# Side-chain replacements in a minibinder against a Xanthomonas DUF1203 protein

The target was a DUF1203 domain-containing protein from Xanthomonas.

Target sequence: MASFRCVGLPAAPFAPLFDLDDAQLQARHARRLRADSALGYPCRISLEDAQPGEELLLLHYLHQPAQTPYRAAGPIYVRRHVATAAPAPGEVPDAIVRRLISLRGYDAGDMLIAADVQPGERIATAIACAFADPQVRYLHLHHARQGCFACRVEREPGVGIRDWG

Starting binder sequence: QSYYEKKAKKFNKKFKKLQKKKEKVKKKKGKKGAEEEEEAIDKQMEKLLKAQDKFMEAYMRALARGVASDEAIEAEYKALMANL

In silico complex, binder last:
Amino acid sequence: MASFRCVGLPAAPFAPLFDLDDAQLQARHARRLRADSALGYPCRISLEDAQPGEELLLLHYLHQPAQTPYRAAGPIYVRRHVATAAPAPGEVPDAIVRRLISLRGYDAGDMLIAADVQPGERIATAIACAFADPQVRYLHLHHARQGCFACRVEREPGVGIRDWG
Amino acid sequence: QSYYEKKAKKFNKKFKKLQKKKEKVKKKKGKKGAEEEEEAIDKQMEKLLKAQDKFMEAYMRALARGVASDEAIEAEYKALMANL
């Protein structure tokens, strides 16, 4: 079974957004908040839930920038002052494991060719099954209940490096 | 602080300048041309926000492709600013 790597978003693109005032954030359809619970605020940079009291942004993010009908944007949380998650091959972050997950598999043309919904504790198997089809180039995981983008999944090694974003 | 972050801050500064200009125009309410001037500022602010989004998207793509150099960031910044 082919191995995989979950990939967090890079931190640098989001860092300047934390220095915006409320008017600037609102104009970008963004909100600043502080986490009020330990498990309600999954960050897409660190692939961990924010700690209570931590500063977050809720952003409108183009997670699928493709020039296809599957072009899509939606809300994400990002934490301030965190490093991009780099899980080991085959490792699924706990923030993913504890949630119901929608899996979306895309081909080289950014067309959706695989889909599944699984409890996060079973998502590693679903990832492996999706990647058994060589036409599936990369995956997106979404939180199934809210519909929000959670992370990108690449084949290990090197699959999808150009689409990381 | 990355080169991208330095250039991104310039978009923030321009937006704040437009906010101040808009507030100044609002104090002229009822005077000739004030409504048209406010509408022009709103259009400039909208274009600036779209340029900021395009700048961030371009940087994300460059990072994913391993081609995010200071030169590439500067070229993209200049191209977006030229269209404002």
């Amino acid at each position: 079974m082919a191995s995989f790597r979950c990939v967090g978003l890079p931190a640098a693109p989001f860092a300047p957004l934390f220095d915006l005032d409320d008017a600037q954030l609102q104009a970008r359809h963004a909100r600043r908040l502080r986490a009020d619970s330990a498990l309600g605020y999954p960050c897409r940079i660190s692939l961990e839930d924010a700690q209570p009291g931590e500063e977050l942004l809720l952003l409108h993010y183009l997670h699928q920038p493709a020039q296809t009908p599957y072009r899509a944007a939606g809300p994400i949380y990002v934490r301030r002052h965190v490093a991009t998650a780099a899980p080991a091959p085959g490792e699924v972050p706990d923030a993913i494991v504890r949630r119901l997950i929608s899996l979306r598999g895309y081909d080289a043309g950014d067309m959706l060719i695989a889909a599944d919904v699984q409890p996060g504790e079973r998502i590693a198997t679903a990832i492996a099954c999706a990647f058994a089809d060589p036409q599936v180039r990369y995956l997106h995981l979404h939180h199934a209940r809210q519909g929000c983008f959670a992370c990108r999944v690449e084949r290990e090694p090197g699959v999808g490096i150009r689409d990381w974003g | 602080q990355s080169y991208y972050e330095k250039k991104a801050k310039k978009f923030n500064k321009k937006f704040k300048k437009l906010q101040k200009k808009k507030e100044k125009v609002k104090k002229k309410k009822g005077k000739k041309g004030a409504e048209e001037e406010e509408e022009a500022i709103d259009k400039q602010m909208e274009k600036l926000l779209k340029a900021q989004d395009k700048f961030m998207e371009a940087y994300m793509r460059a990072l994913a492709r391993g081609v995010a150099s200071d030169e590439a960031i500067e070229a993209e910044y200049k191209a977006l600013m030229a269209n404002l």

All structures were predicted, and effects on binding were inferred from computed scores rather than measured.

## L49N, A64R and R65K

The mutant combining L49N, A64R and R65K in helix 2 was superior to the starting design by the score and became the incumbent. Leu49 had rested against target Ala27, whereas Asn49 only grazed Ala27 and Arg28. Arg64 approached the like-charged target Arg152, and position 65 made no lasting contact. Elsewhere, binder Asn12 gained a hydrogen bond to the target Pro16 backbone, Gln52 gained one to target Arg28, and Met56 exchanged target Leu17 for Tyr61. The new bonds may explain the gain, but no single replacement could be credited.

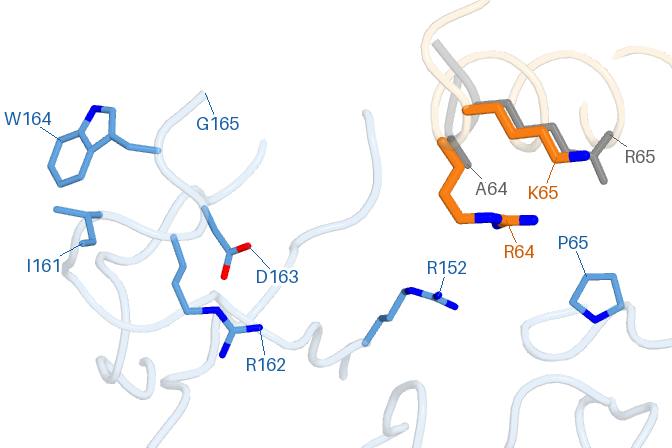
A64R and R65K are shown with target Pro65, Arg152 and Ile161 to Gly165, with old side chains gray, new ones orange and target residues blue. These views use one predicted model apiece and draw its polar contacts as dashes; the text counts only contacts that most of the models share.

## Y4D and L63F

Together, Y4D and L63F were expected to reduce affinity sharply. Tyr4 in helix 1 had covered target Ala12 and Pro13, and Leu63 in helix 2 had met target Pro10. The mutant could not be placed reliably. Aspartate probably suited this nonpolar patch poorly, although its effect was not separated from that of the bulkier phenylalanine.

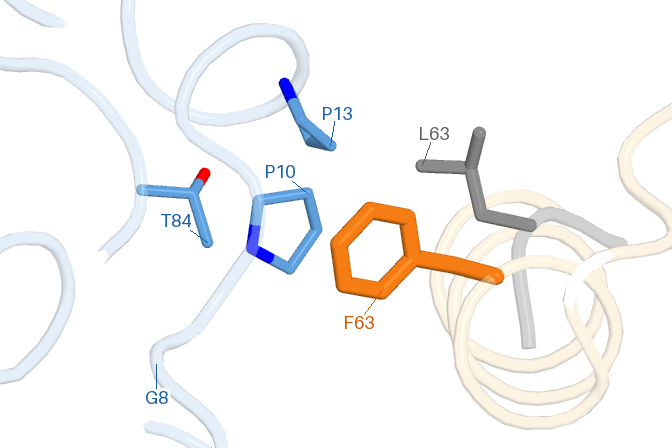
L63F is shown with target Gly8, Pro10, Pro13 and Thr84.

## Y59E

Y59E, in helix 2, was far inferior to the incumbent by the score. Tyr59 had lain against target Pro13, and with glutamate no dependable binding arrangement emerged. Aromatic rings pack well on proline, a contact that a flexible, charged side chain presumably could not replace.

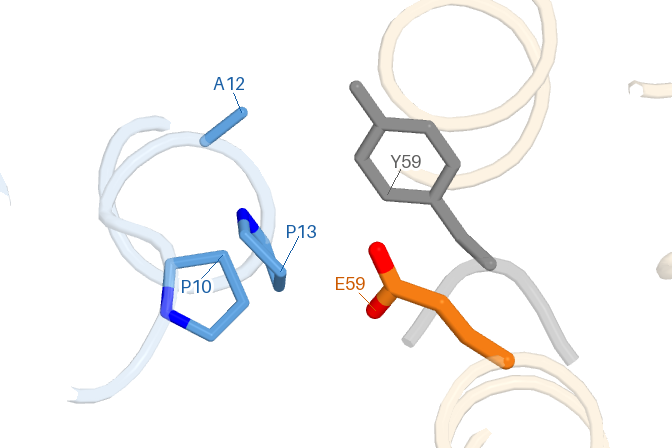
Y59E is shown with target Pro10, Ala12 and Pro13.

## Y4T, F15W and L63I

The Y4T, F15W and L63I mutant was expected to reduce affinity greatly. Tyr4 had contacted target Ala12 and Pro13, Phe15 target Gln24, and Leu63 target Pro10. The mutant's placement was too uncertain to assign new contacts. Losing the tyrosine ring was a plausible cause, but tryptophan's bulk or isoleucine's branching may also have mattered.

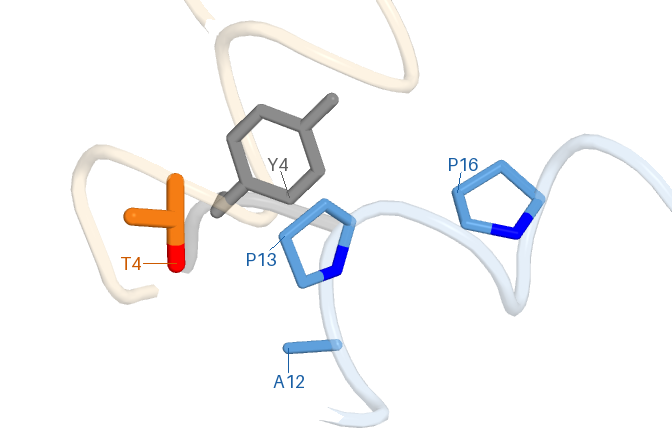
Y4T is shown with target Ala12, Pro13 and Pro16.

## F15L

F15L, in helix 1, proved superior by the score and was carried forward. Phe15 had pressed against target Gln24, while Leu15 only brushed Gln24 and Leu20. A smaller side chain may have fitted more easily, though these light contacts did not by themselves explain the gain.

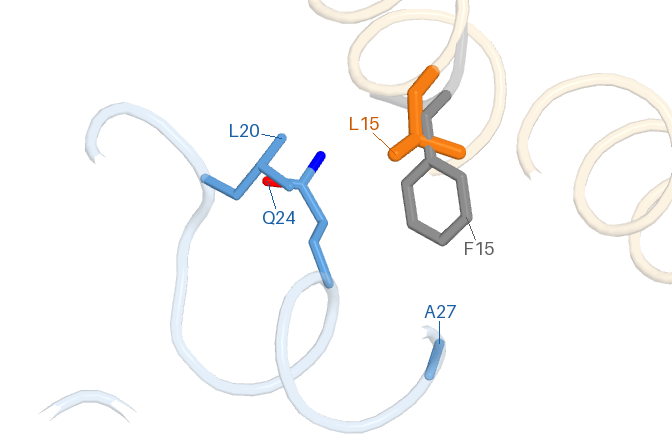
F15L is shown with target Leu20, Gln24 and Ala27.

## N12D, N49D and L63E

Combining N12D, N49D and L63E gave a mutant far inferior by the score. In the incumbent, Asn12 bonded to the target Pro16 backbone and touched Leu20, Asn49 met target Arg28, and Leu63 met target Pro10. No trustworthy complex was predicted for the mutant. Likely liabilities included aspartate's inability to donate a hydrogen bond and glutamate's charge beside a nonpolar ring.

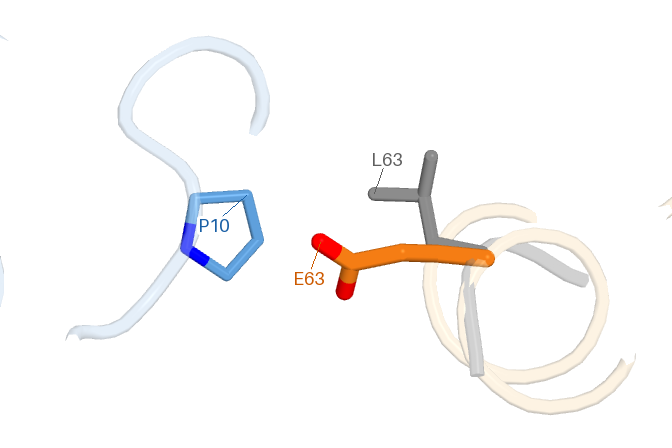
L63E is shown with target Pro10, the mutant overlaid on the earlier design's pose.

## N12S, Q19K and Q52S

N12S, Q19K and Q52S were jointly expected to reduce affinity substantially. Ser12 lost the bond to the target Pro16 backbone and scarcely reached Leu20, while binder Met56 lost target Tyr61. Lys19 formed a salt bridge with target Asp21, and Ser52 kept the hydrogen bond to target Arg28. Serine may have been too short at position 12, although it was not tested alone.

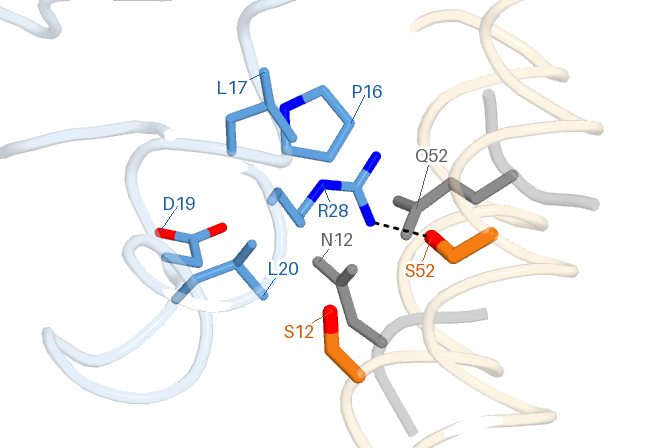
N12S and Q52S are shown with target Pro16, Leu17, Asp19, Leu20 and Arg28.

## E5Q and N12D

The helix 1 pair E5Q and N12D was markedly inferior by the score. Gln5 retained target Pro16 but lost Ala12. Asp12 still touched target Leu20 but made no bond to the Pro16 backbone. Because a proline carbonyl needs a donor, this suggested that the amide of Asn12 mattered as well as its size, though E5Q may have contributed.

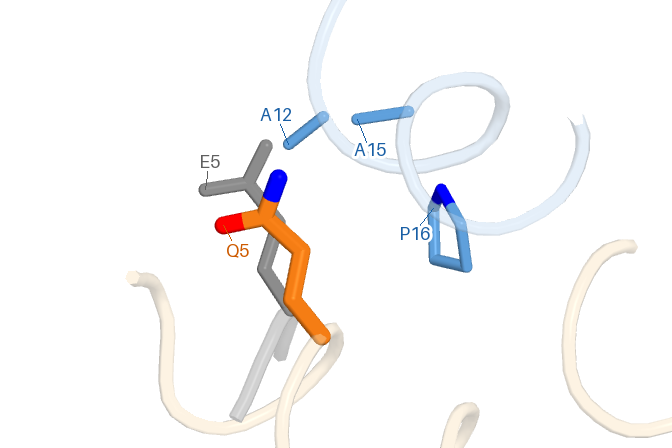
E5Q is shown with target Ala12, Ala15 and Pro16.

## Q19R and Q52E

With Q19R and Q52E, a large reduction in affinity was expected. Gln19 had barely reached target Gln24, whereas Arg19 packed against it and formed a salt bridge with target Asp21. At position 52, a salt bridge replaced the hydrogen bond to target Arg28, and binder Met56 lost target Tyr61. The contacts did not readily explain so large a decline, but surface ion pairs often fail to repay the cost of shedding water.

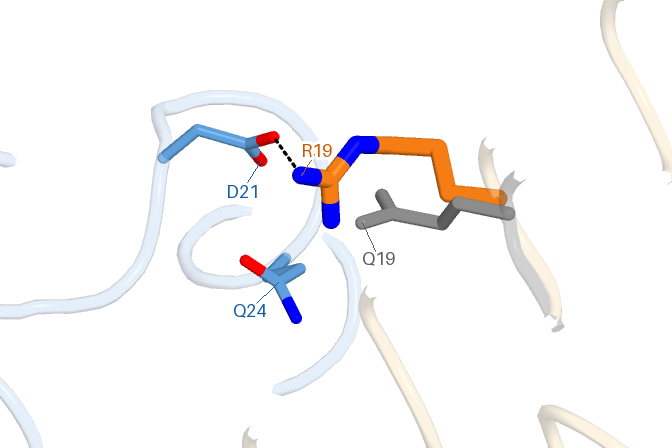
Q19R is shown with target Asp21 and Gln24.

## Y4R

Y4R alone was far inferior by the score. Tyr4 had covered target Ala12 and Pro13, and arginine left the binder without a credible placement. Like aspartate and threonine earlier, it removed the aromatic ring, supporting the inference that this ring helped anchor helix 1.

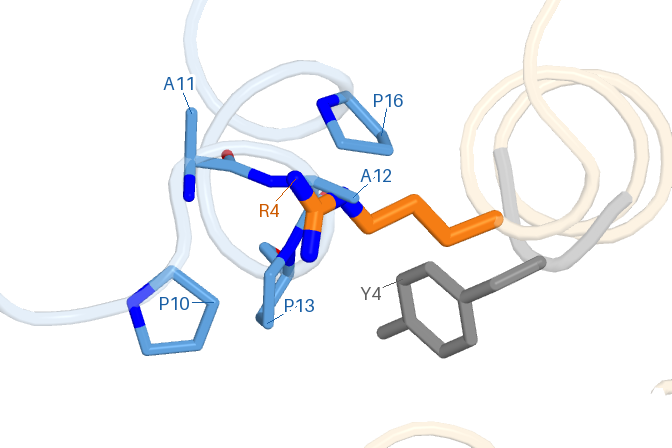
Y4R is shown with target Pro10 to Pro13 and Pro16, the mutant overlaid on the earlier design's pose.

## Q19V and E23K

Q19V and E23K, both in helix 1, were expected to enhance affinity and entered the incumbent. Val19 packed against target Ala23 and Gln24, and Lys23 lightly touched Ala23, where glutamate had made no lasting contact. Binder Leu15 and Lys16 gained contacts with target Arg28 and Gln24, respectively, and Asn49 bonded to the target Ala27 backbone. Compact nonpolar packing appeared to suit position 19 better than a long cation, although no replacement there was tested alone.

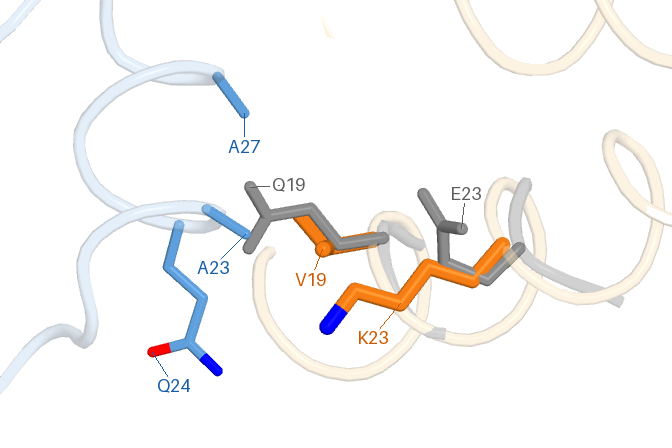
Q19V and E23K are shown with target Ala23, Gln24 and Ala27, the old binder overlaid on the new pose.

## M56R

M56R, in helix 2, was expected to reduce affinity severely. Met56 had nestled against target Pro13, Phe14 and Tyr61. Arg56 kept the first two but brought positive charge near target Arg28, which lost its contacts with binder Leu15 and Gln52. Repulsion and the burial of charge in a nonpolar site were likely causes.

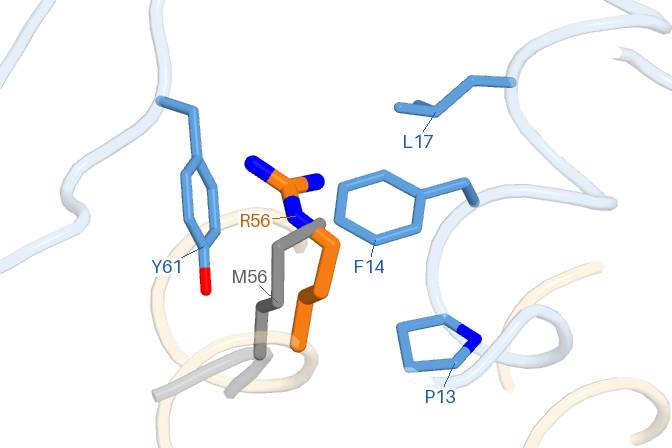
M56R is shown with target Pro13, Phe14, Leu17 and Tyr61.

## E5Q, K16W and E57N

The mutant bearing E5Q, K16W and E57N was greatly inferior by the score. Glu5 had packed against target Ala12 and Pro16, but Gln5 only skimmed Ala15 and Pro16. Trp16 met target Gln24, as lysine had, and Asn57 traded target Pro65 for a faint contact with Leu62. Binder Tyr4 also lost target Ala12, so looser packing at several sites may have been responsible.

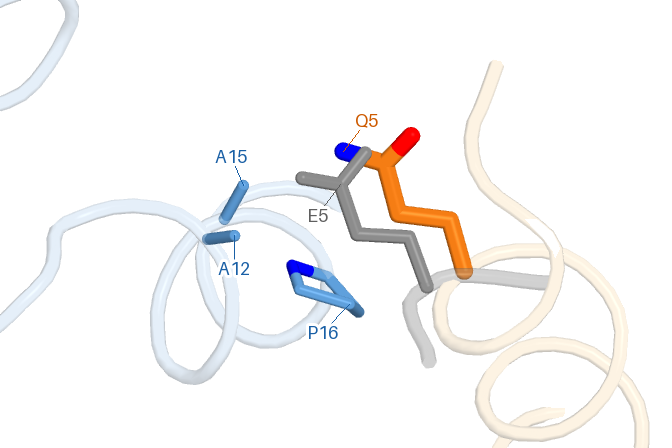
E5Q is shown beside target Ala12, Ala15 and Pro16.

## E71A

E71A was about level with the incumbent by the score and was not retained. Neither side chain at this helix 3 position engaged the target consistently.

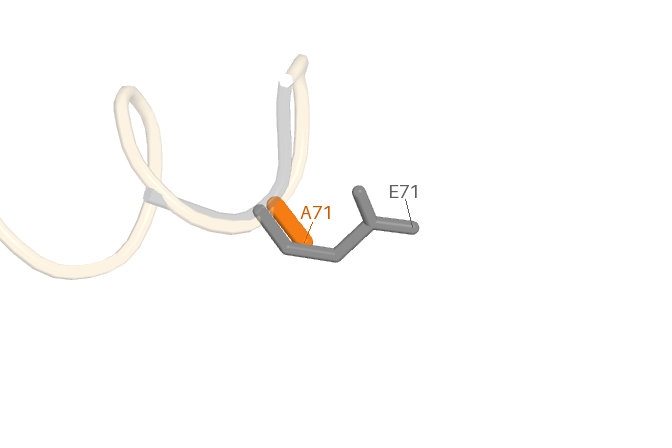
E71A is shown with no target residue close enough to draw.

## K28R

K28R was expected to leave affinity essentially unchanged, and the incumbent stood. This replacement in binder helix 1 preserved the charge at a position with no stable target contact.

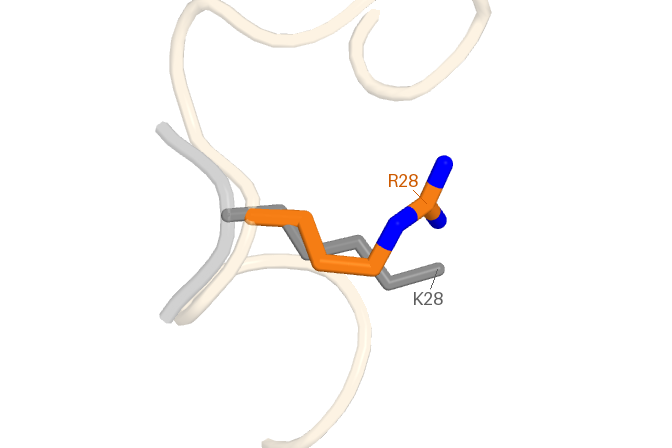
Binder K28R is shown with no target residue in drawing range.

## Q52Y

Q52Y, in helix 2, was superior by the score and was adopted. Gln52 had leaned on target Arg28, while Tyr52 reached both Arg28 and Leu17. Binder Met56 shifted from target Tyr61 back to Leu17, Glu5 lost target Ala12, and Arg64 ceased packing against target Arg152. The ring probably offered a broader packing surface than glutamine, serine or glutamate.

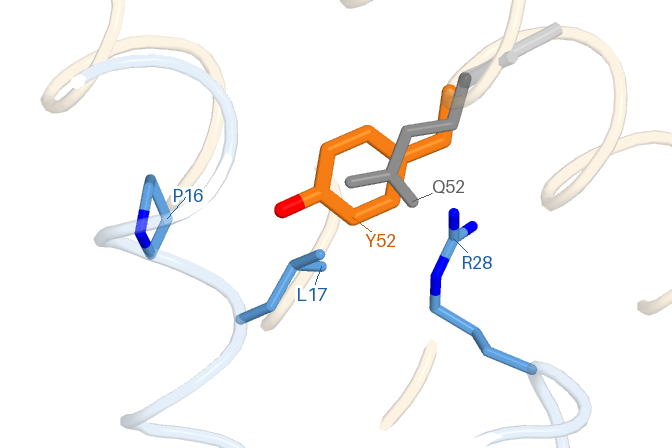
Q52Y is shown with target Pro16, Leu17 and Arg28.

## The design with F15L, Q19V, E23K, L49N, Q52Y, A64R and R65K

The best design carried these seven replacements. It was far superior to the start by the score, and its interface was predicted with confidence.

Final binder sequence: QSYYEKKAKKFNKKLKKLVKKKKKVKKKKGKKGAEEEEEAIDKQMEKLNKAYDKFMEAYMRALRKGVASDEAIEAEYKALMANL

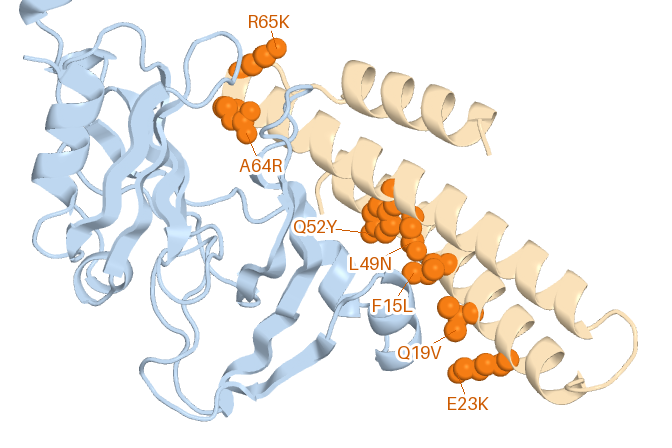
The final complex is shown with the target pale blue, the binder pale orange and side chains that differ from the start as orange spheres.

## What the predictions favored

The predictions favored aromatic and nonpolar cover for target Pro10, Ala12, Pro13, Phe14 and Leu17, supplied by binder Tyr4, Tyr52, Met56, Tyr59, Met60 and Leu63. Single replacements supported the first four. Leu63 was changed only in combinations, and Met60 was never varied.

Along target Leu20, Ala23 and Gln24, modest aliphatic side chains at binder positions 15 and 19 were preferred. The favored polar contacts included neutral amides bonding to the target backbone, Asn12 to Pro16 and Asn49 to Ala27. Target Arg28 was held by binder Leu15 and Tyr52, a hydrogen bond from Asn49 and a salt bridge from the unvaried Asp53.

The predictions disfavored charge at binder positions 4, 56 and 59. On the less direct evidence of combined replacements, they also argued against replacing Glu5, Asn12 or Leu63, and against adding salt bridges at positions 19 and 52.